# Nanobody design against N-acetylmuramic acid 6-phosphate phosphatase

Target, from Gammaproteobacteria: MLVIFDWDGTLIDSTGKIVGAMQAAIEGLGLPPLEDAPIQNIIGLGLPEAILKLYPHEPASVRESLRVGYSKAFVKADTVPCELYGGVETTLASLKNANMQLAVATGKSRKGLDRQLAKLGWADYFDATRCADETESKPSPLMLQQLLHELDVSVDRALMVGDTEYDLLMAKNAGMASVGVSYGAHSVAHLQTFDPVVIVDHMSELGNYVLGRL

Starting nanobody (VHH): QVQLVESGGGSVQAGGSLRLSCAASGSISKFYALAWFRQAPGKGREGVAVIGFRVRYADAVKGRFTISQDNAKNTLYLQMNSLKPEDTAMYYCAADSKGQRSISLLSPEAYDYWGQGTQVTVSS

Here is the predicted structure of the unmutated complex.
């Protein structure tokens, strides 16, 4: 059995920091202002794809300046570490103790993920990881297919866990079961339209769902 | 040791319905997966419907068959609607206690518990 997690908004309570860093970069470049909600809605995409959705009519050079400005603002904000959501560490430990494989499929860059894993002491914690700059952006199923191939797991025995439509649609495109979390970037009502097997309010409920089938 | 016993098979005309049951002698909630397979004469066992992390159906039965389970009764069900002559087969329930990661749940090799089967015959 394999459980695949999104990072931001699923395991790590980082959505506020992402929105704040993007707002700081937007203001610093004098770009047309955005509300927080549009920015929250693109969390989970790779950064170039996210910025294209936010500013489709700006020149590519301006969007690149925003990408650079965001990255600087986020690294500065991330000197105060994000916390794991409640129950995450305990739930992941329970899944490992039950001989589950664990993986990450994230819109974050490899550099960004590795930095945060190092801060947690989790460099070798997951059996495999895939980042947006190594593969196709969500909702393409490719990062899930790559994880399944690397770990030699049938899609029938894997579960995607995420907080956005991009996670759940990616799983649907891969023919994989999915679980939504209610506490991340996208609403419960929106997540339900992508046919998750369950939506959980706390990570311990995921643990109960997975381990209750054992 | 859990024992699986199928019932509800029989003969029906095309377009009819049947409901298969699989009674388990122990808890079914602890299996990694539960499934129905079928075997037509001279053919191998083929996956029909599976409950794993989600429900899956063979393409030939999608929209016509419904798998479900009742954990309180330790029973697996297969509701078969709009039956066709090509659905004629011996139907088996199966359970996976091992959870071998590389083996698809539509494959009979995924399953280590099997019932004796119940015959379904659909006439034109």
């Amino acid at each position: 059995m394999l459980v695949i997690f999104d990072w931001d908004g699923t395991l790590i309570d980082s959505t506020g920091k992402i929105v704040g860093a993007m707002q700081a970069a937007i203001e610093g470049l004098g770009l047309p202002p955005l509300e927080d909600a549009p920015i929250q809605n693109i969390i989970g995409l790779g950064l170039p794809e996210a910025i294209l959705k936010l500013y489709p009519h700006e020149p590519a050079s301006v969007r690149e300046s925003l990408r650079v400005g965001y990255s600087k603002a986020f690294v500065k904000a991330d000197t105060v570490p994000c916390e794991l959501y409640g129950g995450v560490e305990t739930t992941l430990a329970s899944l490992k103790n039950a001989n589950m494989q664990l993986a990450v499929a994230t819109g974050k860059s490899r550099k960004g993920l590795d930095r945060q894993l190092a801060k947690l002491g989790w460099a070798d914690y997951f059996d495999a990881t895939r980042c947006a700059d190594e593969t196709e952006s969500k909702p393409s199923p490719l990062m899930l297919q790559q994880l399944l191939h690397e770990l030699d797991v049938s899609v029938d025995r894997a579960l995607m866990v995420g907080d956005t439509e991009y996670d759940l649609l990616m799983a649907k495109n891969a023919g994989m079961a999915s679980v939504g979390v209610s506490y991340g970037a996208h609403s419960v009502a929106h997540l339900q339209t992508f046919d998750p097997v369950v939506i959980v309010d706390h990570m311990s409920e995921l643990g109960n769902y997975v381990l209750g089938r054992l | 040791q859990v024992q699986l016993v199928e019932s509800g098979g029989g003969s029906v005309q095309a377009g009819g319905s049947l409901r298969l049951s699989c009674a388990a002698s122990g808890s079914i909630s602890k299996f990694y997966a539960l499934a129905w397979f079928r075997q037509a004469p001279g053919k191998g066992r083929e996956g029909v419907a599976v409950i794993g992390f989600r429900v899956r159906y063979a393409d030939a039965v999608k929209g016509r068959f419904t798998i479900s389970q009742d954990n309180a009764k330790n029973t697996l069900y297969l509701q078969m609607n709009s039956l066709k002559p090509e659905d004629t087969a011996m139907y088996y329930c199966a359970a996976d206690s091992k959870g071998q990661r590389s083996i698809s749940l539509l494959s009979p090799e995924a399953y280590d518990y099997w019932g004796q089967g119940t015959q379904v015959t659909v006439s034109s």

The site brings together the target's Met1, its Asp152 to Leu159 stretch and its C-terminal end, including Arg213 and Leu214. The binder's CDR1 lies against the chain ends, CDR2 sets Phe53 against a largely nonpolar patch, and CDR3 follows the loop bearing target Asp156 and Arg157. Numbering is sequential along each chain, and residues belong to the binder unless marked as the target's.

None of these binders has been made or tested; all structures and binding effects are predicted. Each candidate is built on the incumbent, the best design so far, and compared with it.

## CDR1, CDR2 and their neighbors

The first candidate combines Tyr32Gly and Ala110Leu. Tyr32 in CDR1 rests against target Met1 and Leu214, while Ala110 in CDR3 grazes target Arg157. This variant is predicted to bind far worse, and the starting design stays. No reliable binding pose emerges. Losing the aromatic ring is a plausible cause, though the substitutions cannot be separated.

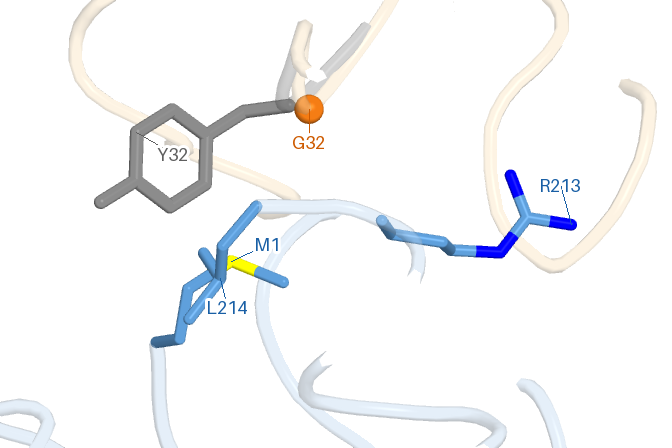
Tyr32Gly overlaid on the earlier pose near target Met1, Arg213 and Leu214, with the old side chain gray, the new orange and target residues blue. Here and below, any dashes link polar atoms that lie close in one sampled model; the text follows the consensus of the predictions, so the two can differ.

Phe53Lys changes the CDR2 ring that nestles among target Met1, Arg157, Ala158 and Leu159, at a position whose backbone hydrogen-bonds to target Tyr209. Its computed affinity comes out far behind the incumbent's, and it is dropped. The model cannot place it with confidence, probably because lysine brings a charge into surroundings suited to a hydrophobic ring.

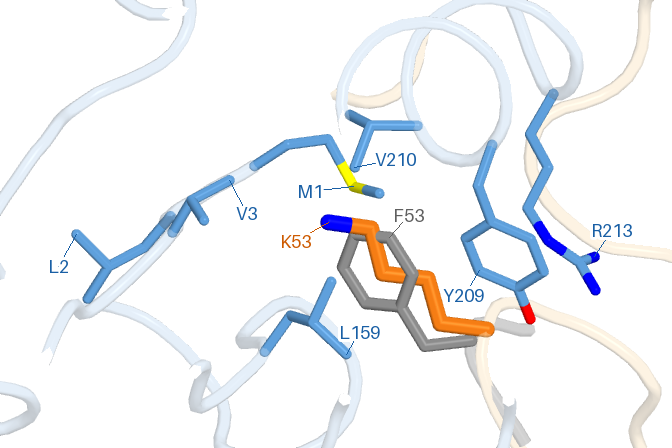
Phe53Lys overlaid on the earlier pose among target Met1, Leu159, Tyr209 and Val210.

Ile51Val and Arg54Ser both fall in CDR2. Ile51 brushes target Arg213; Arg54 lies against target Gly175 and Ala177 and hydrogen-bonds to that glycine's backbone. By the model's reckoning, this variant is a stronger binder, and it becomes the incumbent. Val51 makes no lasting contact and Ser54 only skims target Ala177 and Val197, but Phe53 now also reaches target Val210. Smaller neighbors may let the ring settle further in.

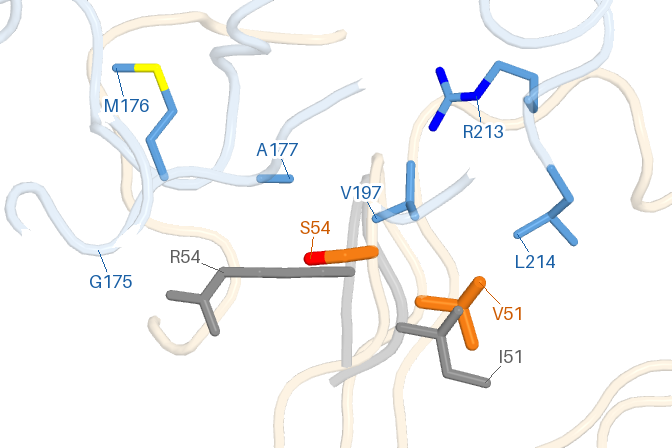
Arg54Ser and Ile51Val with target Gly175, Ala177, Val197 and Arg213.

Phe53Tyr, Arg56Phe, Asp96Trp and Gly99Tyr come together. Phe53 fills the nonpolar patch, Arg56 forms a salt bridge with target Asp156, and Asp96 forms one with target Arg157, which Gly99 lightly touches. The modelled interface binds far worse, and the candidate is set aside. Its pose is uncertain. Removing the charge pairs while crowding in aromatic side chains could explain the loss.

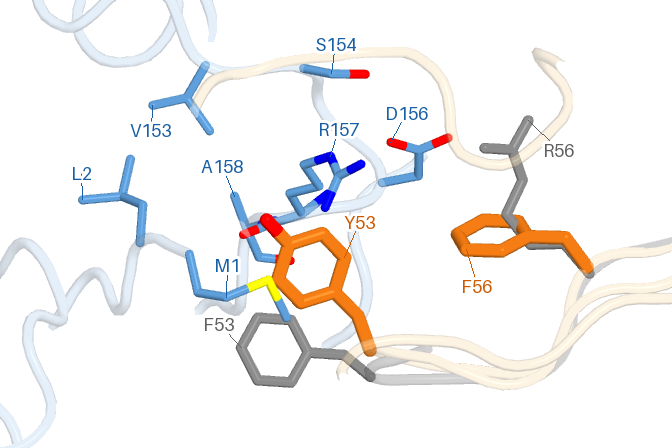
Phe53Tyr and Arg56Phe overlaid on the earlier pose near target Met1, Asp156 and Arg157.

Another candidate carries Phe31Tyr, Phe53Tyr, Ser54Asn and Ile103Leu. Apart from Phe53, the old side chains touch little: Phe31 grazes target Arg213, Ser54 skims target Ala177 and Val197, and Ile103 bonds to target Arg157 through its backbone. Predicted affinity falls far behind that of the incumbent, which stays. No dependable complex results. The added hydroxyl at position 53, shared with the previous candidate, is a suspect but is not isolated.

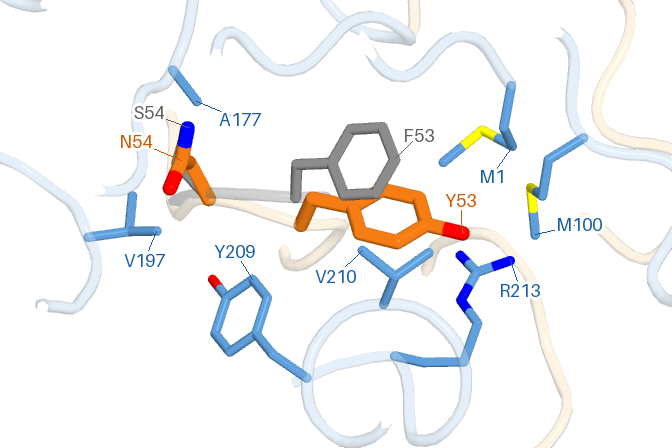
Phe53Tyr and Ser54Asn overlaid on the earlier pose near target Met1, Ala177, Val197 and Val210.

## Around target Asp156 and Arg157

Leu105Gly removes a CDR3 side chain that leans on target Asp156 and Arg157, where the binder's backbone also hydrogen-bonds to the aspartate. The model rates this a much weaker binder, so leucine is kept. The variant has no well-defined placement. Glycine offers no side chain for packing and probably loosens the loop as well.

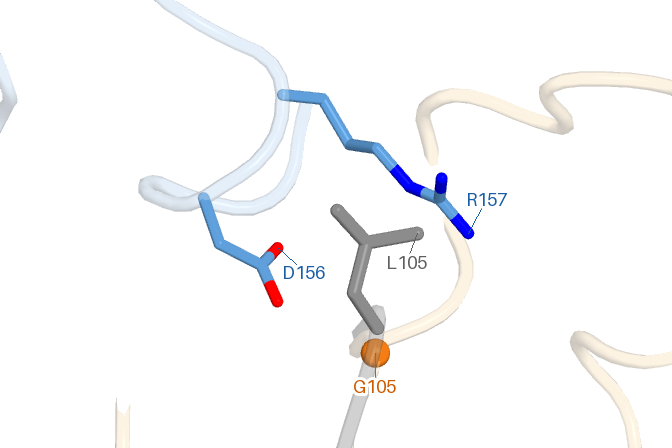
Leu105Gly beside target Asp156 and Arg157.

Leu106Phe alters the next residue, which only brushes target Asp156. The interface is predicted to bind better, making this the new incumbent. Phe106 touches the aspartate just as lightly, but Arg56 gains a hydrogen bond to the backbone of target Gly175, and Arg101 to that of target Asn99. The benefit seems indirect, perhaps from a shift in how the loops sit.

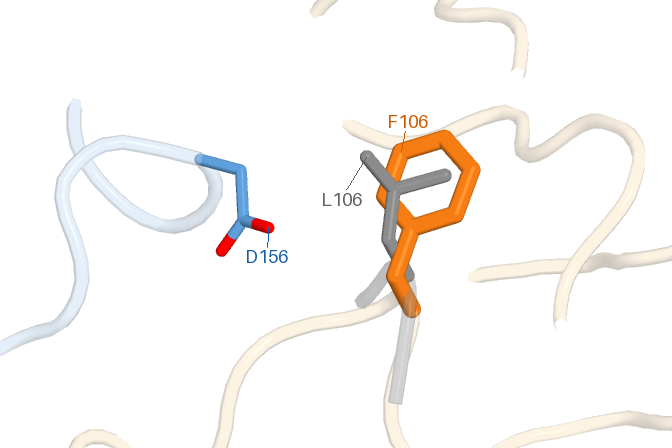
Leu106Phe beside target Asp156.

Tyr32Trp is paired with Arg56Met. Tyr32 contacts target Met1 and Leu214, while Arg56 lies along target Asp156 and bonds to the backbone of target Gly175. Computed affinity comes out about even, and the incumbent holds. Trp32 keeps the old contacts and adds target Met100; Met56 stays against the aspartate without the hydrogen bond. A gain may offset a loss, or both substitutions may matter little.

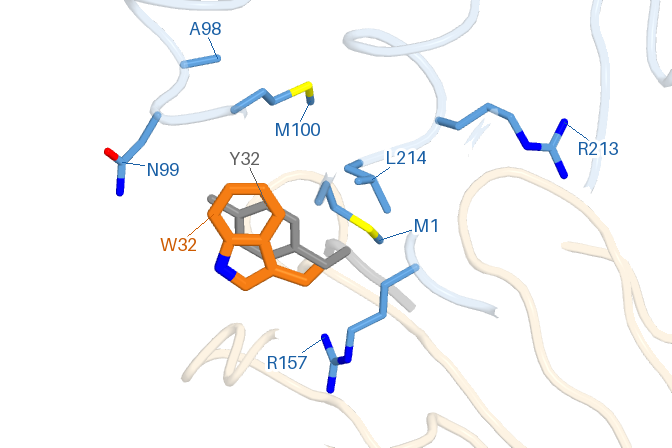
Tyr32Trp with target Met1, Met100 and Leu214.

Gln100Gly comes with the reversal Phe106Leu. Gln100 hydrogen-bonds through its backbone to target Arg157, and Phe106 grazes target Asp156. By the model's reckoning this is a weaker binder, and neither substitution is kept. Gly100 preserves the backbone bond and Arg56 regains its salt bridge with target Asp156, but the hydrogen bonds that arrived with Phe106 disappear. That points toward the reversal, although glycine's flexibility may contribute.

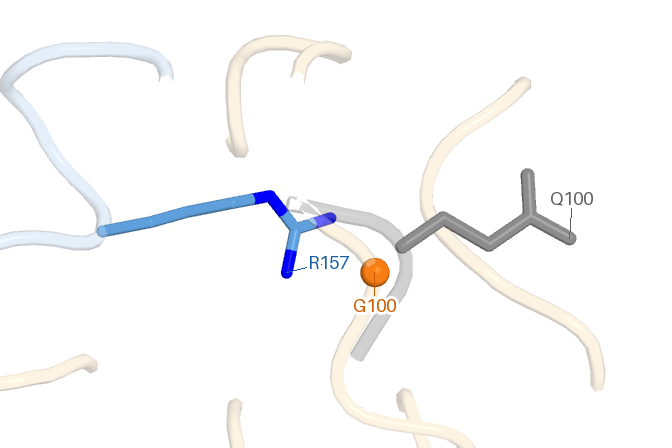
Gln100Gly beside target Arg157.

## Around target Met1

Ile28Pro, Val51Ile, Lys98Asn and Gly99Arg span all three CDRs. Ile28 and Lys98 have no persistent target contact, while Val51 skims target Arg213 and Gly99 skims target Arg157. The modelled interface binds better, and the candidate takes over as incumbent.

Asn98 now rests on target Met1 and hydrogen-bonds to its backbone and to target Arg157. Ile51 presses against target Arg213, while Pro28 and Arg99 have no steady partner. Phe31 replaces Tyr32 against target Leu214, Tyr32 reaches target Met100 and bonds to the backbone of target Ala98, and Arg101 leaves target Val153. Asparagine's amide, able to donate and accept hydrogen bonds, is a plausible contributor, but the gain belongs to the set.

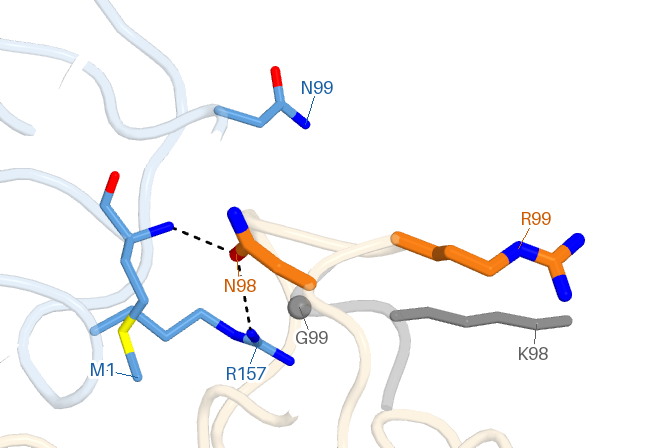
Lys98Asn and Gly99Arg with target Met1, Asn99 and Arg157.

Ala33Asp puts a carboxylate at a CDR1 position that just reaches target Met1. Predicted affinity comes out far behind, so alanine stays. Asp33 contacts that methionine and forms a salt bridge with target Arg157, and Arg56 pairs with target Asp156. However, Phe31 and Leu34 lose target Leu214, and Ile51 loses target Arg213. The salt bridges apparently fail to repay the lost packing and the cost of stripping water from a charge.

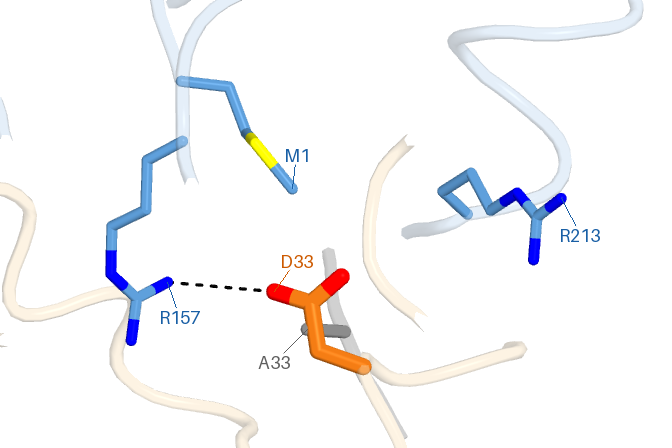
Ala33Asp with target Met1, Arg157 and Arg213.

## The nonpolar patch and its flanking loops

Phe53Leu, Asp96Ile, Ser104Ala and Leu105Arg are applied together. Phe53's patch now includes target Leu2 and Val3. Asp96 pairs with target Arg157, Ser104 hydrogen-bonds to target Asp156, and Leu105 lies across both. The model judges this a far weaker binder, and it is discarded. With no trustworthy pose, the cause is uncertain, but the ring and polar partners are gone and a positive charge is added near target Arg157.

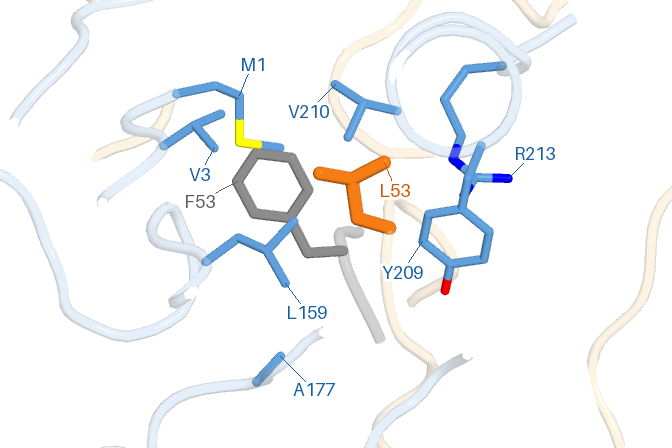
Phe53Leu overlaid on the earlier pose among target Met1, Val3, Leu159 and Val210.

Phe31Glu, Asp96Leu, Asn98Phe and Arg101Trp make up the next candidate. Phe31 covers target Leu214, Asp96 and Asn98 hold target Arg157, and Asn98 also holds target Met1. Arg101 hydrogen-bonds to target Asn99, Gln101 and Ser154. Binding is predicted to be far worse, leaving the incumbent in place. No convincing arrangement is found, perhaps because hydrophobic groups replace polar contacts while a charge replaces a hydrophobic one.

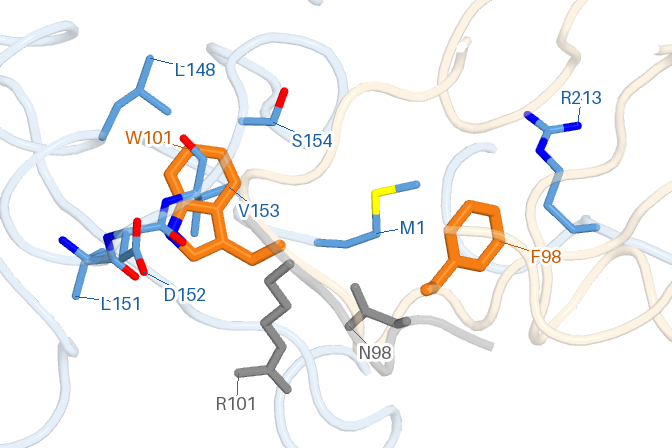
Arg101Trp and Asn98Phe overlaid on the earlier pose near target Met1, Asp152, Val153 and Ser154.

Ser102Thr and Leu105Pro both lie in CDR3. Ser102 sits against target Asp152, and Leu105 covers target Asp156 and Arg157, with a backbone hydrogen bond to the former. Computed affinity trails the incumbent's by a wide margin, and the pair is dropped. The binding geometry is unresolved. Proline lacks a backbone NH and restricts loop shape, so position 105, already sensitive to glycine, is the likelier cause.

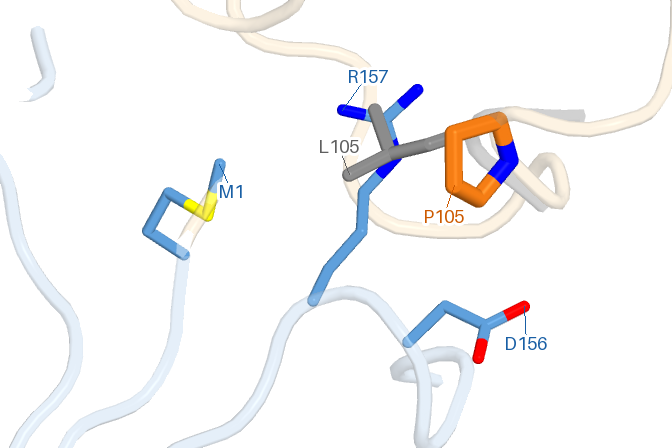
Leu105Pro with target Met1, Asp156 and Arg157.

Phe31Glu also appears with Gly52Glu, Phe53Leu and Ser54Ile. Phe31 contacts target Leu214, Gly52 bonds through its backbone to target Arg213, Phe53 fills its patch, and Ser54 grazes target Ala177 and Val197. By the model's reckoning the variant is much weaker, and the incumbent stands. It cannot be positioned reliably. Losing both rings while enlarging the neighbors of position 53 may spoil the fit.

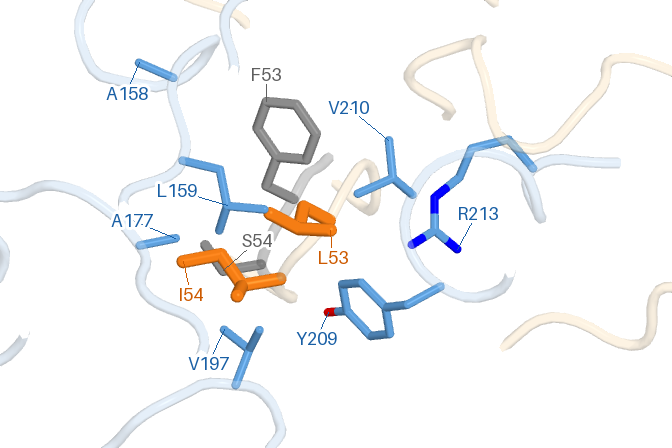
Phe53Leu and Ser54Ile overlaid on the earlier pose near target Leu159, Ala177, Val197 and Val210.

## The whole interface

Best design overall: QVQLVESGGGSVQAGGSLRLSCAASGSPSKFYALAWFRQAPGKGREGVAVIGFSVRYADAVKGRFTISQDNAKNTLYLQMNSLKPEDTAMYYCAADSNRQRSISLFSPEAYDYWGQGTQVTVSS

It carries Ile28Pro, Arg54Ser, Lys98Asn, Gly99Arg and Leu106Phe, with position 51 back to isoleucine. It is predicted to bind far better than the start, through a confidently modelled interface. Framework residues Gln69 and Asn71 also take part, hydrogen-bonding to the backbone of target Gly212.

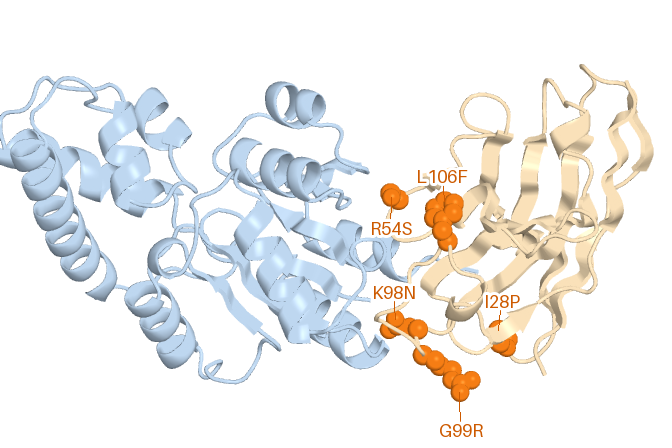
The final complex, with the target pale blue, the binder pale orange and side chains that differ from the start as orange spheres.

The predictions favor phenylalanine at 53 in the nonpolar patch and leucine at 105 against target Asp156 and Arg157, both supported by single substitutions, as is phenylalanine at 106. Evidence from combinations favors small residues at 52 and 54, aromatic rings at 31 and 32 against the target's chain ends, and polar partners in CDR3: Asp96 and Asn98 for target Arg157, Arg101 for target Asn99 and Gln101, and Ser104 for target Asp156. The predictions disfavor lysine at 53, aspartate at 33, glycine and probably proline at 105, and exchanging CDR3's polar contacts for hydrophobic bulk.